Mutating an antibody Fv against a cyanobacterial SMP-30/gluconolaconase/LRE domain-containing protein

The target, from Cyanophyceae and possibly a single domain of the protein, has the sequence: MKVDTQGNVYSTGPGGVWIFSPEGKLIDKIAVPEVATNLAWGDQNNQTLYVTANTSVYRIRLQIPGLVSY

The starting Fv has these heavy and light chains: VH: EVQLVESGGDLVKPGGSLKLSCAASRFPVSILSMSWVRQTPDKRLEWVATINSDRGEKYYPDSVKGRFTISRDNAKNTLYLQMSSLRSEDTAMYYCARSFLRVLDYWGQGTSVTVSS VL: DVVMTQTPLSLPVSLGDQASISCRSSQSLQFSPSITLLHWYLQKPGQSPKVLMYKASNRASGVSDRFSGSGSGTDFTLKISRVEAEDLGVYFCSQSLELPWTFGAGTKLELK

Here is the predicted structure of the unmutated complex.
């Protein structure tokens, strides 16, 4: 589970990544065909979200960057 | 870089049908919600369809519901908009767009649809 | 449906001016206390729209800090501290709180 700089909570599990507002409301889902295991932002300006799964790593280039605050 | 490239726009008569395509590059088309947004000749933007990343649920405004169908082909990494019973008010530039956190973060360049006699 | 009203529809400026664009929604755009689902898109001449600001006050990647957004609830403002030629185009506000998602009519930022 990771938190971005705006306080959104990213929870990995079956079907991908579930993204909740700081208040706990579901705002979006990233669909991965495997069980997602971890995630991290990377690359220049933290514009790429990496999602690890059992057999794969997915890369998602974003126009809305997120930094892990911790 | 992420790219979305629309195609299939054409001149069609009222009552006709048309299928638009949107080829996605550098991300799987199923990983995030995808939408179609059109820009009418008066330059207004109108949302016309979304297929979400979850179970692939599909959403439409009343203006196109029953006439338009959004779909995707994961093997070809392509989003589609099947349009039928076309009307003159469907004349627009059609953009595909990806959403993240309910924001349309990447847009294609558009494909032009003209519905006229 | 949520109606989005932009003012002005045309905003003539000189380079270096400050510019301010208003967007009002017919109902609150609060998804939660911390999240307002109001976004700004810029369509430069001959181009498709591109995300400029999201969640009222946050700049998209690569957007100059000359842009700032403010507001919550139903009243929102986009400001440009010093207009440059690359800023010219049509600015749309948009809400993604409720379906159908809706857009304002646009504000054309153009040279005097």

Residues are numbered sequentially along each chain. The site spans several strands and loops of the target. The heavy chain covers the hydrophobic target residues I19, I27, I30, I60, L62 and I64 and hydrogen-bonds to the backbone nearby. Light-chain CDR-L1 meets the target loop bearing E23 and K25, and both chains reach target Q63. All structures and outcomes here come from a structural model and, though plausible, have not been tested by experiment. Each step is made on the reference, the best design so far, and compared with it.

The first step is heavy-chain D54→Y in CDR-H2, where the aspartate packs against target K29 and forms a salt bridge with it. Predicted affinity is essentially unchanged, and the starting design remains the reference. The tyrosine lies against target W18 and K29, so aromatic packing may roughly repay the lost charge pair.

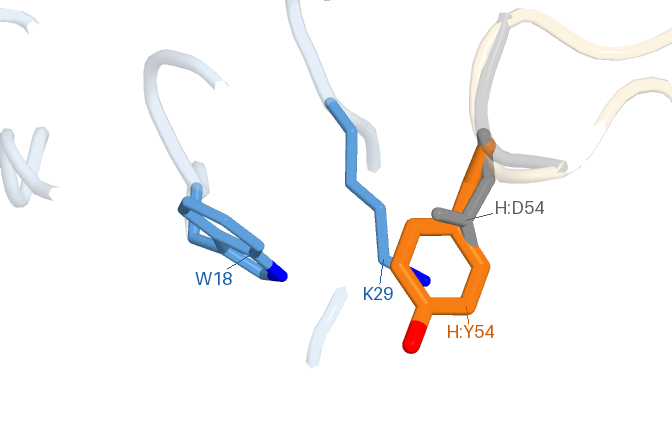
Heavy-chain D54→Y beside target W18 and K29, with the old side chain in gray, the new one in orange and target residues in blue. The close-ups each come from a single predicted structure, whose polar contacts are dashed; the description keeps to bonds found in a majority of the models.

Step 2, light-chain S32→H, replaces a CDR-L1 serine that sits against target E23 and hydrogen-bonds to it. The modelled interface deteriorates. Histidine touches target E23 and K25 without making that bond, and neighbouring light-chain F31 loses its backbone hydrogen bond to target K25. A small hydroxyl probably fits between these loops better than a ring does.

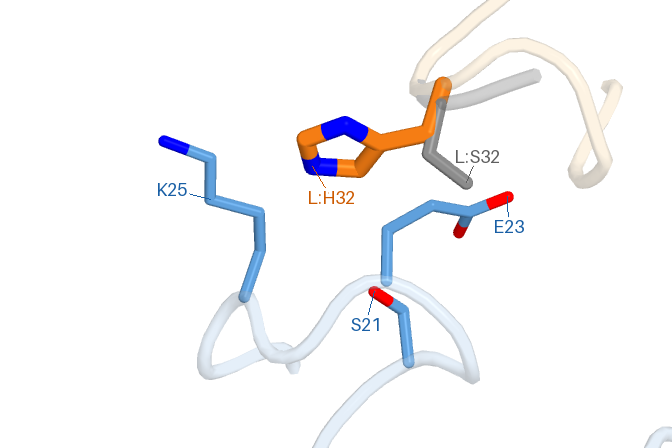
Light-chain S32→H with target S21, E23 and K25.

Step 3 is light-chain Y54→S/S61→L. The framework tyrosine hydrogen-bonds to target Q6 and packs on I64, while the CDR-L2 serine touches and hydrogen-bonds to target Q47 and Q63. The design ranks level with the reference and is not kept. The new serine only grazes target Q6, and the leucine retains just the packing on Q47. Gains elsewhere, including a salt bridge from heavy-chain E1 to target R61, may offset these losses.

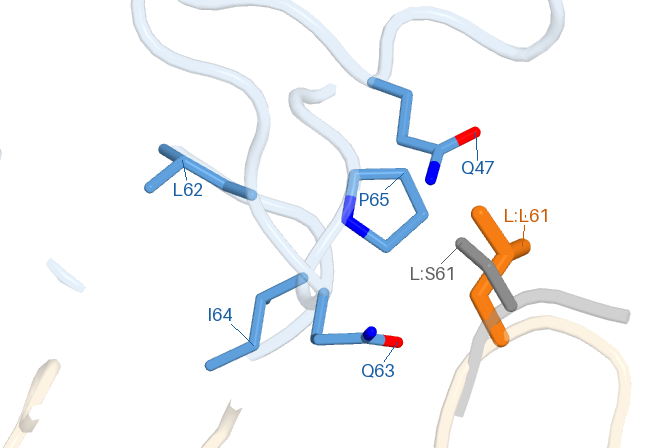
Light-chain S61→L with target Q47, Q63 and I64.

Step 4 combines heavy-chain R98→E with light-chain I35→V/L37→G. The CDR-H3 arginine hydrogen-bonds to the backbone of target R61. In CDR-L1, the isoleucine packs on target S21, P22 and I27, and the leucine brushes I27. Predicted affinity falls. Neither glutamate nor glycine holds a steady contact, and valine hardly reaches the target loop. Glutamate cannot donate arginine's hydrogen bond and the smaller residues cover less surface, so any of the three could contribute.

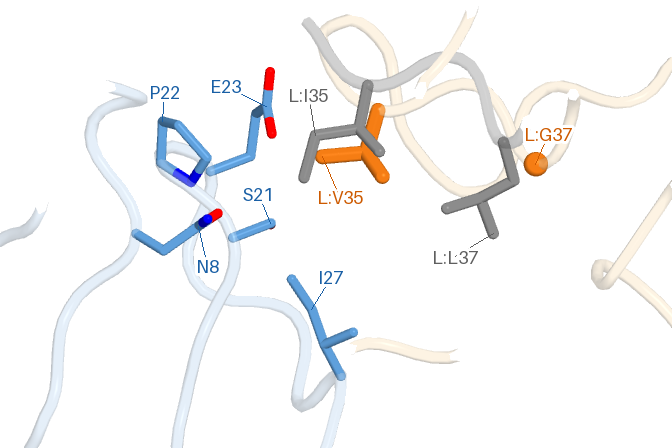
Light-chain I35→V/L37→G near target S21, P22 and I27.

In step 5, heavy-chain F100→Y accompanies light-chain I35→V/N58→Y. The CDR-H3 phenylalanine rests among target I19, I30, L62 and I64, the isoleucine covers target S21, P22 and I27, and the CDR-L2 asparagine hydrogen-bonds to target Q6. The ranking barely moves, and the reference stands. Heavy-chain Y100 keeps target L62 and I64 and trades the other contacts for a hydrogen bond to target Y10. Light-chain Y58 packs on target Q6, while the valine again makes only glancing contact. Gains and losses appear to cancel, and the valine is evidently tolerable in this company.

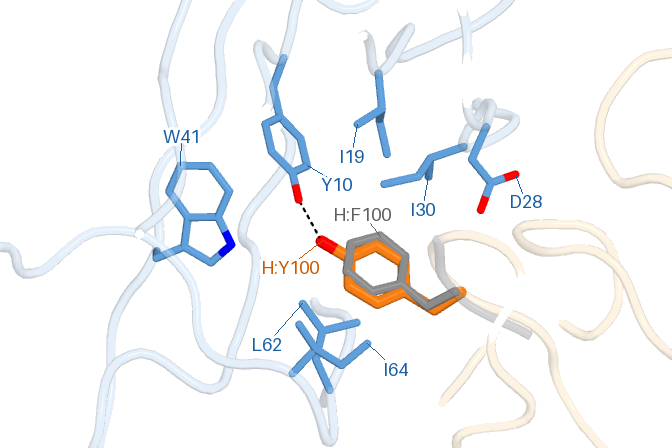
Heavy-chain F100→Y among target Y10, I19, I30, L62 and I64.

Step 6 pairs heavy-chain I31→V with light-chain S34→W. The CDR-H1 isoleucine packs on target I30, Y58 and I60 and shares a backbone hydrogen bond with target A31. The CDR-L1 serine bonds to target E23 through both backbone and side chain. The pair is predicted to destabilize the complex. Valine keeps the backbone bond but packs only on target I60, and tryptophan scarcely touches E23. Shorter hydrophobic reach and lost hydrogen bonds are both plausible causes.

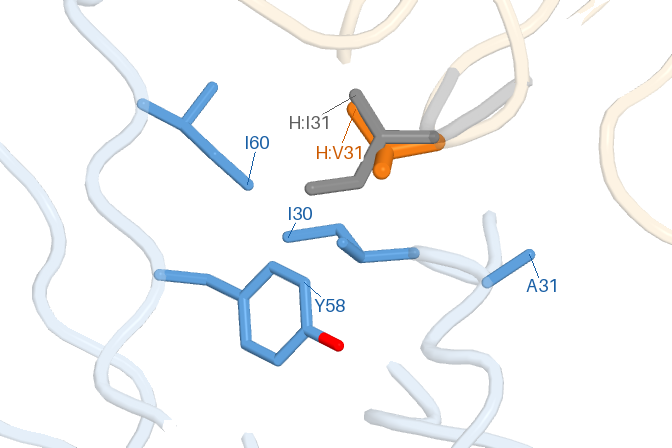
Heavy-chain I31→V with target I30, A31, Y58 and I60.

Step 7 joins heavy-chain D105→N to light-chain F31→W/I35→R. The CDR-H3 aspartate lies against target Q63. The phenylalanine packs on target K25 and I27 and bonds to K25 through its backbone, and the isoleucine spans target S21, P22 and I27. This design ranks lower. Asparagine gains a hydrogen bond to target Q63, but tryptophan loses the backbone bond and arginine keeps only target I27. A poorer fit of CDR-L1 may outweigh the gain, although no mutation is isolated.

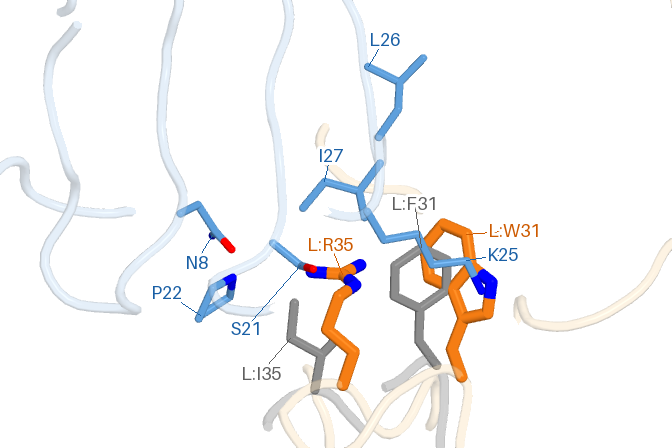
Light-chain F31→W/I35→R with target S21, P22, K25 and I27.

Step 8, light-chain A60→S, alters a CDR-L2 residue at the edge of target Q63. Predicted affinity holds steady, and the mutation is set aside. Serine is just as peripheral as alanine, and the loss of the bond from light-chain Y54 to target Q6 carries no evident cost.

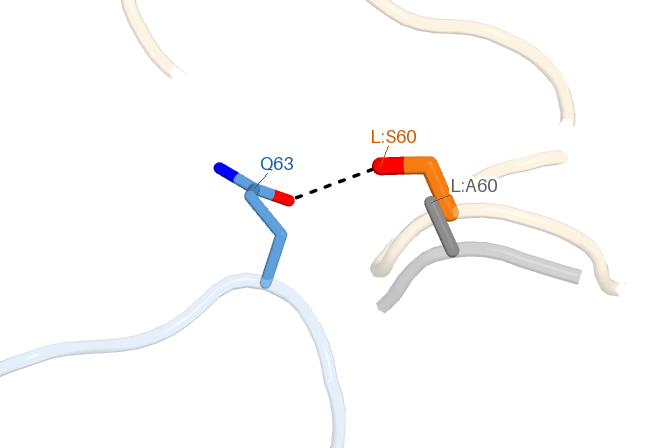
Light-chain A60→S near target Q63.

Step 9 is light-chain L97→V, at a CDR-L3 position with no steady target contact. The modelled interface improves, and this design becomes the reference. Valine does not reach the target either, but heavy-chain L101 now packs on target I27, light-chain F31 on target L26 and light-chain S34 on target P22. The smaller side chain may let adjacent loops settle differently, an indirect effect that the contacts cannot confirm.

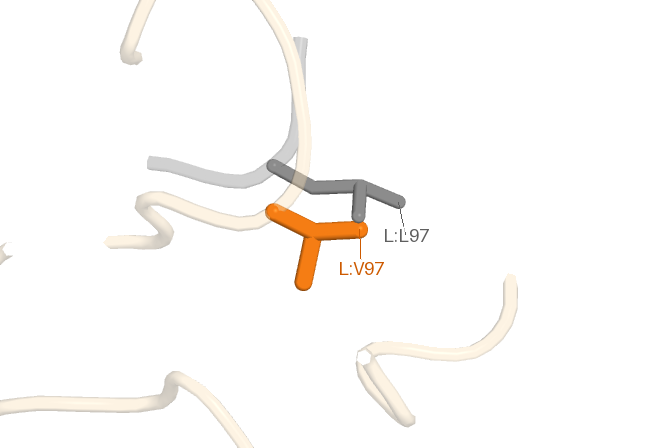
Light-chain L97→V, with no target residue close enough to be drawn.

Step 10 makes light-chain Y54→R, where the tyrosine in the current reference packs on target I64. The mutation is predicted to destabilize the complex. Arginine keeps that contact and adds a hydrogen bond to target Q63, yet heavy-chain V2, V103 and Y106 lose their packing on target R61, I64 and L62, respectively. In this background, the new bond may not compensate for disturbing the heavy chain.

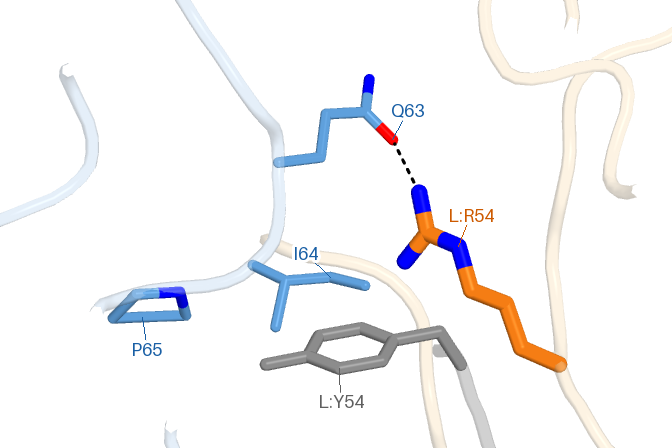
Light-chain Y54→R with target Q63, I64 and P65.

Step 11, heavy-chain D105→S, shortens the residue lying against target Q63 and removes its charge. Predicted affinity falls. Serine still touches Q63, but heavy-chain F100 and V103 both come away from target I64. The acidic side chain may help hold CDR-H3 in position.

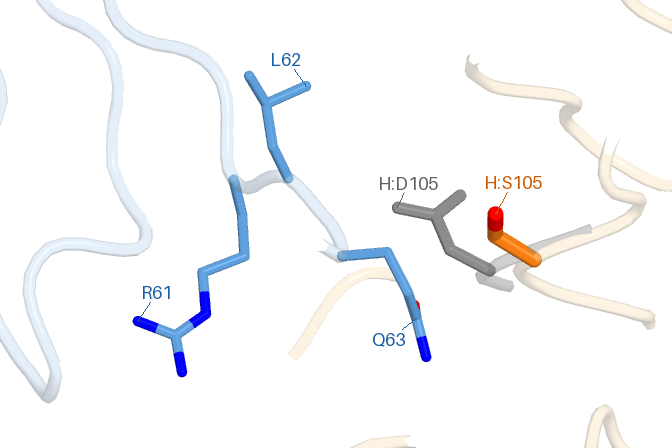
Heavy-chain D105→S with target R61, L62 and Q63.

Step 12, heavy-chain D105→E, lengthens the same neighbour of target Q63 while keeping its charge. The design ranks about the same and is not adopted. Glutamate packs along target L62, Q63 and I64 and hydrogen-bonds to the backbone of the latter two. These additions bring no net gain, although the result fits a preference for an acid here.

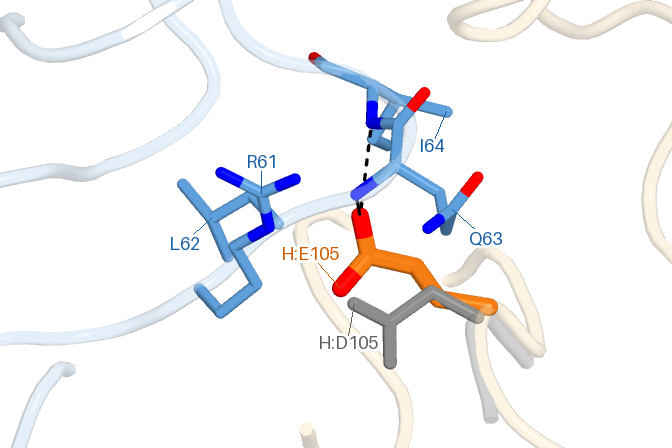
Heavy-chain D105→E with target L62, Q63 and I64.

Step 13 brings together heavy-chain D54→Y/D105→E and light-chain Y54→R. The outgoing residues provide, in that order, the salt bridge to target K29, packing on target Q63 and packing on target I64. Predicted affinity rises, and all three mutations enter the reference. Heavy-chain Y54 packs on target G15 and K29, heavy-chain E105 rests on target Q63, and light-chain R54 bonds to Q63 while covering I64. Heavy-chain L32 also gains target I60. None of the mutations helped alone, so the benefit seems to depend on their combination. The glutamate and arginine bring opposite charges to the same target residue and may support each other there.

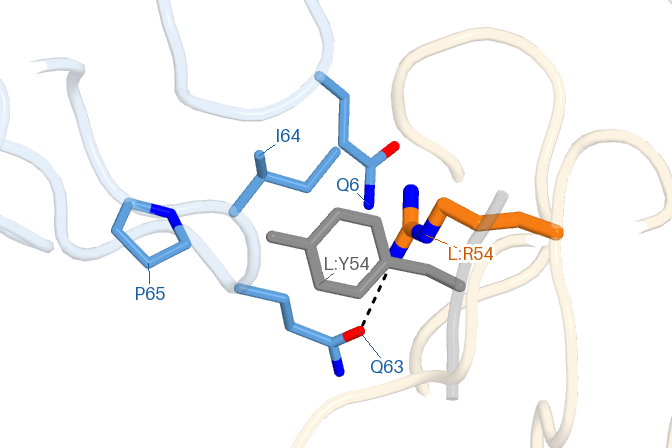
Light-chain Y54→R with target Q6, Q63 and I64.

Step 14 is heavy-chain R102→D/E105→Q in CDR-H3. The arginine lightly touches target L26, I27 and D28, and the glutamate packs on target Q63. The design ranks far lower. Its placement on the target is too uncertain for new contacts to be described. An aspartate near target D28 could be repelled, and glutamine would remove any charge pairing with light-chain R54, but both explanations are conjecture.

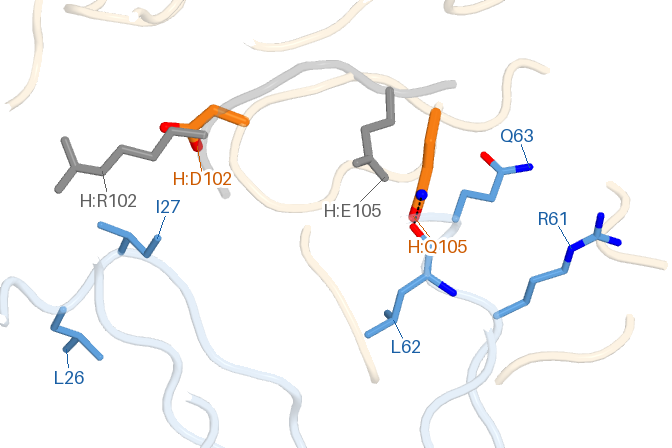
Heavy-chain R102→D/E105→Q with target L26, I27 and Q63.

Step 15 combines heavy-chain I31→M with light-chain L99→E. The isoleucine packs on target I30 and I60 and makes the backbone bond to target A31, whereas the CDR-L3 leucine has no steady contact. The pair is predicted to stabilize the complex and is carried forward. Methionine preserves the isoleucine's contacts, glutamate stays clear of the target, and heavy-chain F27 now packs on target I60. A flexible methionine may let CDR-H1 fit the hydrophobic strands more closely, though an indirect contribution from the glutamate is equally possible.

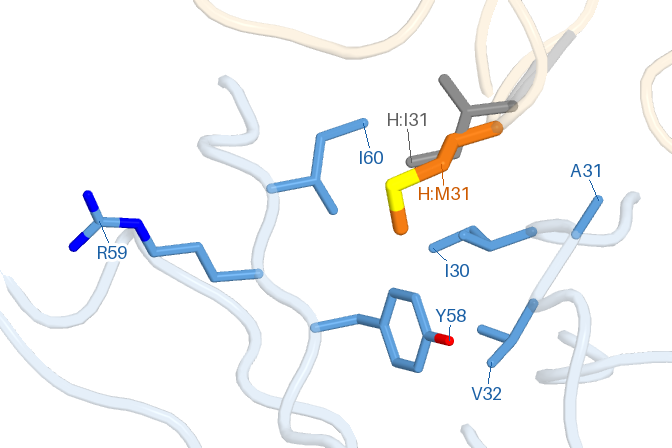
Heavy-chain I31→M with target I30, A31, Y58 and I60.

In step 16, heavy-chain S30→Q/Y106→F changes a CDR-H1 serine that skims target A31 and a CDR-H3 tyrosine that packs on target Q63. The modelled interface is neither better nor worse, so the reference is retained. Both new residues keep the old contacts, suggesting that the hydroxyls matter little. Heavy-chain E105 and light-chain R54 lose their hydrogen bonds to target Q63, so those bonds alone are unlikely to explain the gain in step 13.

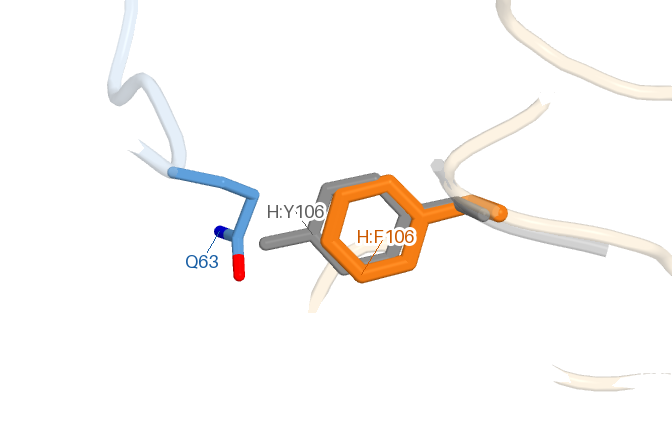
Heavy-chain Y106→F beside target Q63.

Step 17 pairs heavy-chain Y106→F, at target Q63, with light-chain S32→R, which replaces the serine bonded to target E23. Predicted affinity falls sharply. Phenylalanine still packs on Q63, but arginine lies against target K25 instead of pairing with E23, and light-chain F31 again loses its backbone bond to K25. Since the phenylalanine was tolerated in step 16, arginine is the likelier cause. Its bulk would disrupt the loop as histidine seems to, and its charge beside a lysine may add to the cost.

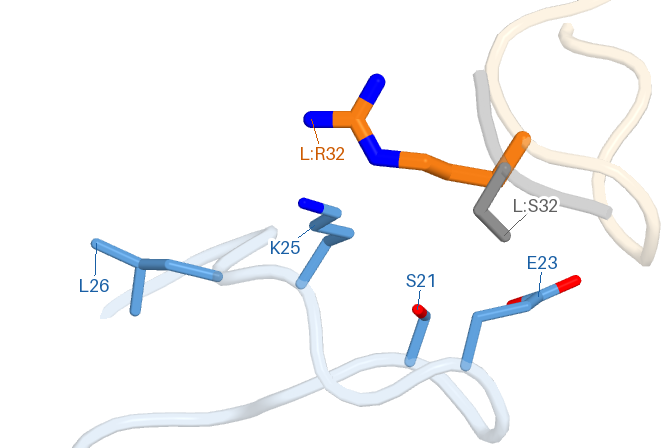
Light-chain S32→R with target E23, K25 and L26.

Step 18 is the reversion heavy-chain Y54→D, removing the ring that packs on target G15 and K29. The ranking is about unchanged, and tyrosine stays in the reference. Aspartate restores the salt bridge to K29, so the two residues again appear interchangeable. This points to heavy-chain E105 and light-chain R54 as the likely source of the gain in step 13.

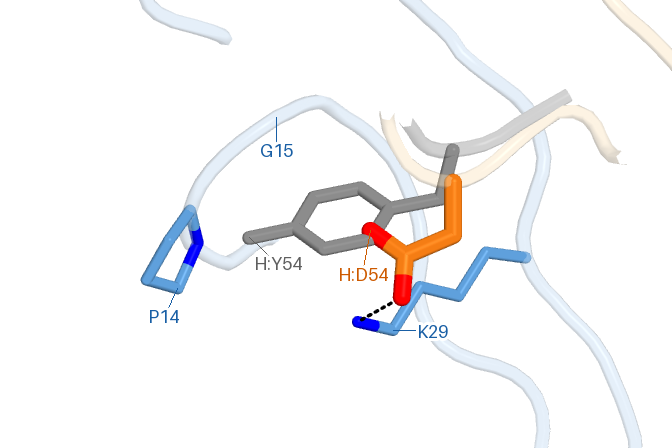
Heavy-chain Y54→D with target P14, G15 and K29.

The best design overall is that of step 15, carrying heavy-chain I31→M/D54→Y/D105→E and light-chain Y54→R/L97→V/L99→E. It ranks far above the start, and its interface is predicted with confidence.

Its sequences are: VH: EVQLVESGGDLVKPGGSLKLSCAASRFPVSMLSMSWVRQTPDKRLEWVATINSYRGEKYYPDSVKGRFTISRDNAKNTLYLQMSSLRSEDTAMYYCARSFLRVLEYWGQGTSVTVSS VL: DVVMTQTPLSLPVSLGDQASISCRSSQSLQFSPSITLLHWYLQKPGQSPKVLMRKASNRASGVSDRFSGSGSGTDFTLKISRVEAEDLGVYFCSQSVEEPWTFGAGTKLELK

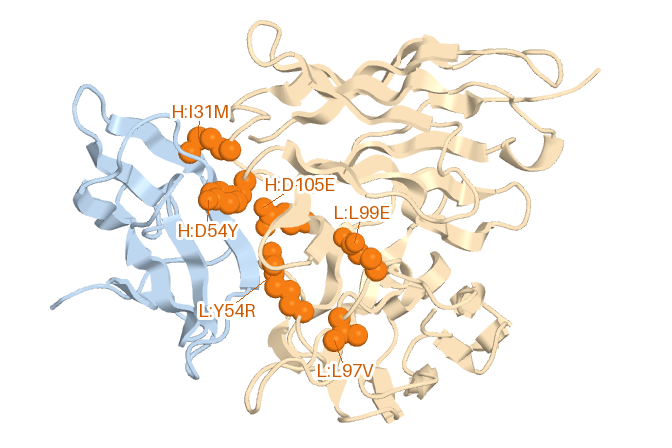
The final complex, with the target in pale blue, the binder in pale orange and side chains that differ from the start as orange spheres.

The predictions favor a binder that covers the target's hydrophobic strands while hydrogen-bonding to their backbone. Heavy-chain F27, M31 and L32 supply nonpolar packing on target I60, the latter two also on I30, while heavy-chain F100 and L101 extend the cover to target I19, I27 and L62. Heavy-chain M31, S53, R98 and L101 bond to the backbone of target A31, K29, R61 and D28, respectively. At the target's E23 loop, the preference is for small hydroxyl residues at light-chain 32 and 34, flanked by light-chain F31 and I35. Around target Q63, an acid at heavy-chain 105 is favored together with arginine at light-chain 54, and an aromatic ring at heavy-chain 106 stays in contact. Heavy-chain 54 accepts either aspartate or tyrosine, and light-chain V97 appears to help without touching the target.

The clearest things to avoid are bulky residues at light-chain 32, serine at heavy-chain 105, and light-chain R54 without the accompanying glutamate. The predictions also disfavor tryptophan at light-chain 31 or 34, arginine at light-chain 35, valine at heavy-chain 31 and acids in place of heavy-chain R98 or R102, though these were seen only alongside other mutations.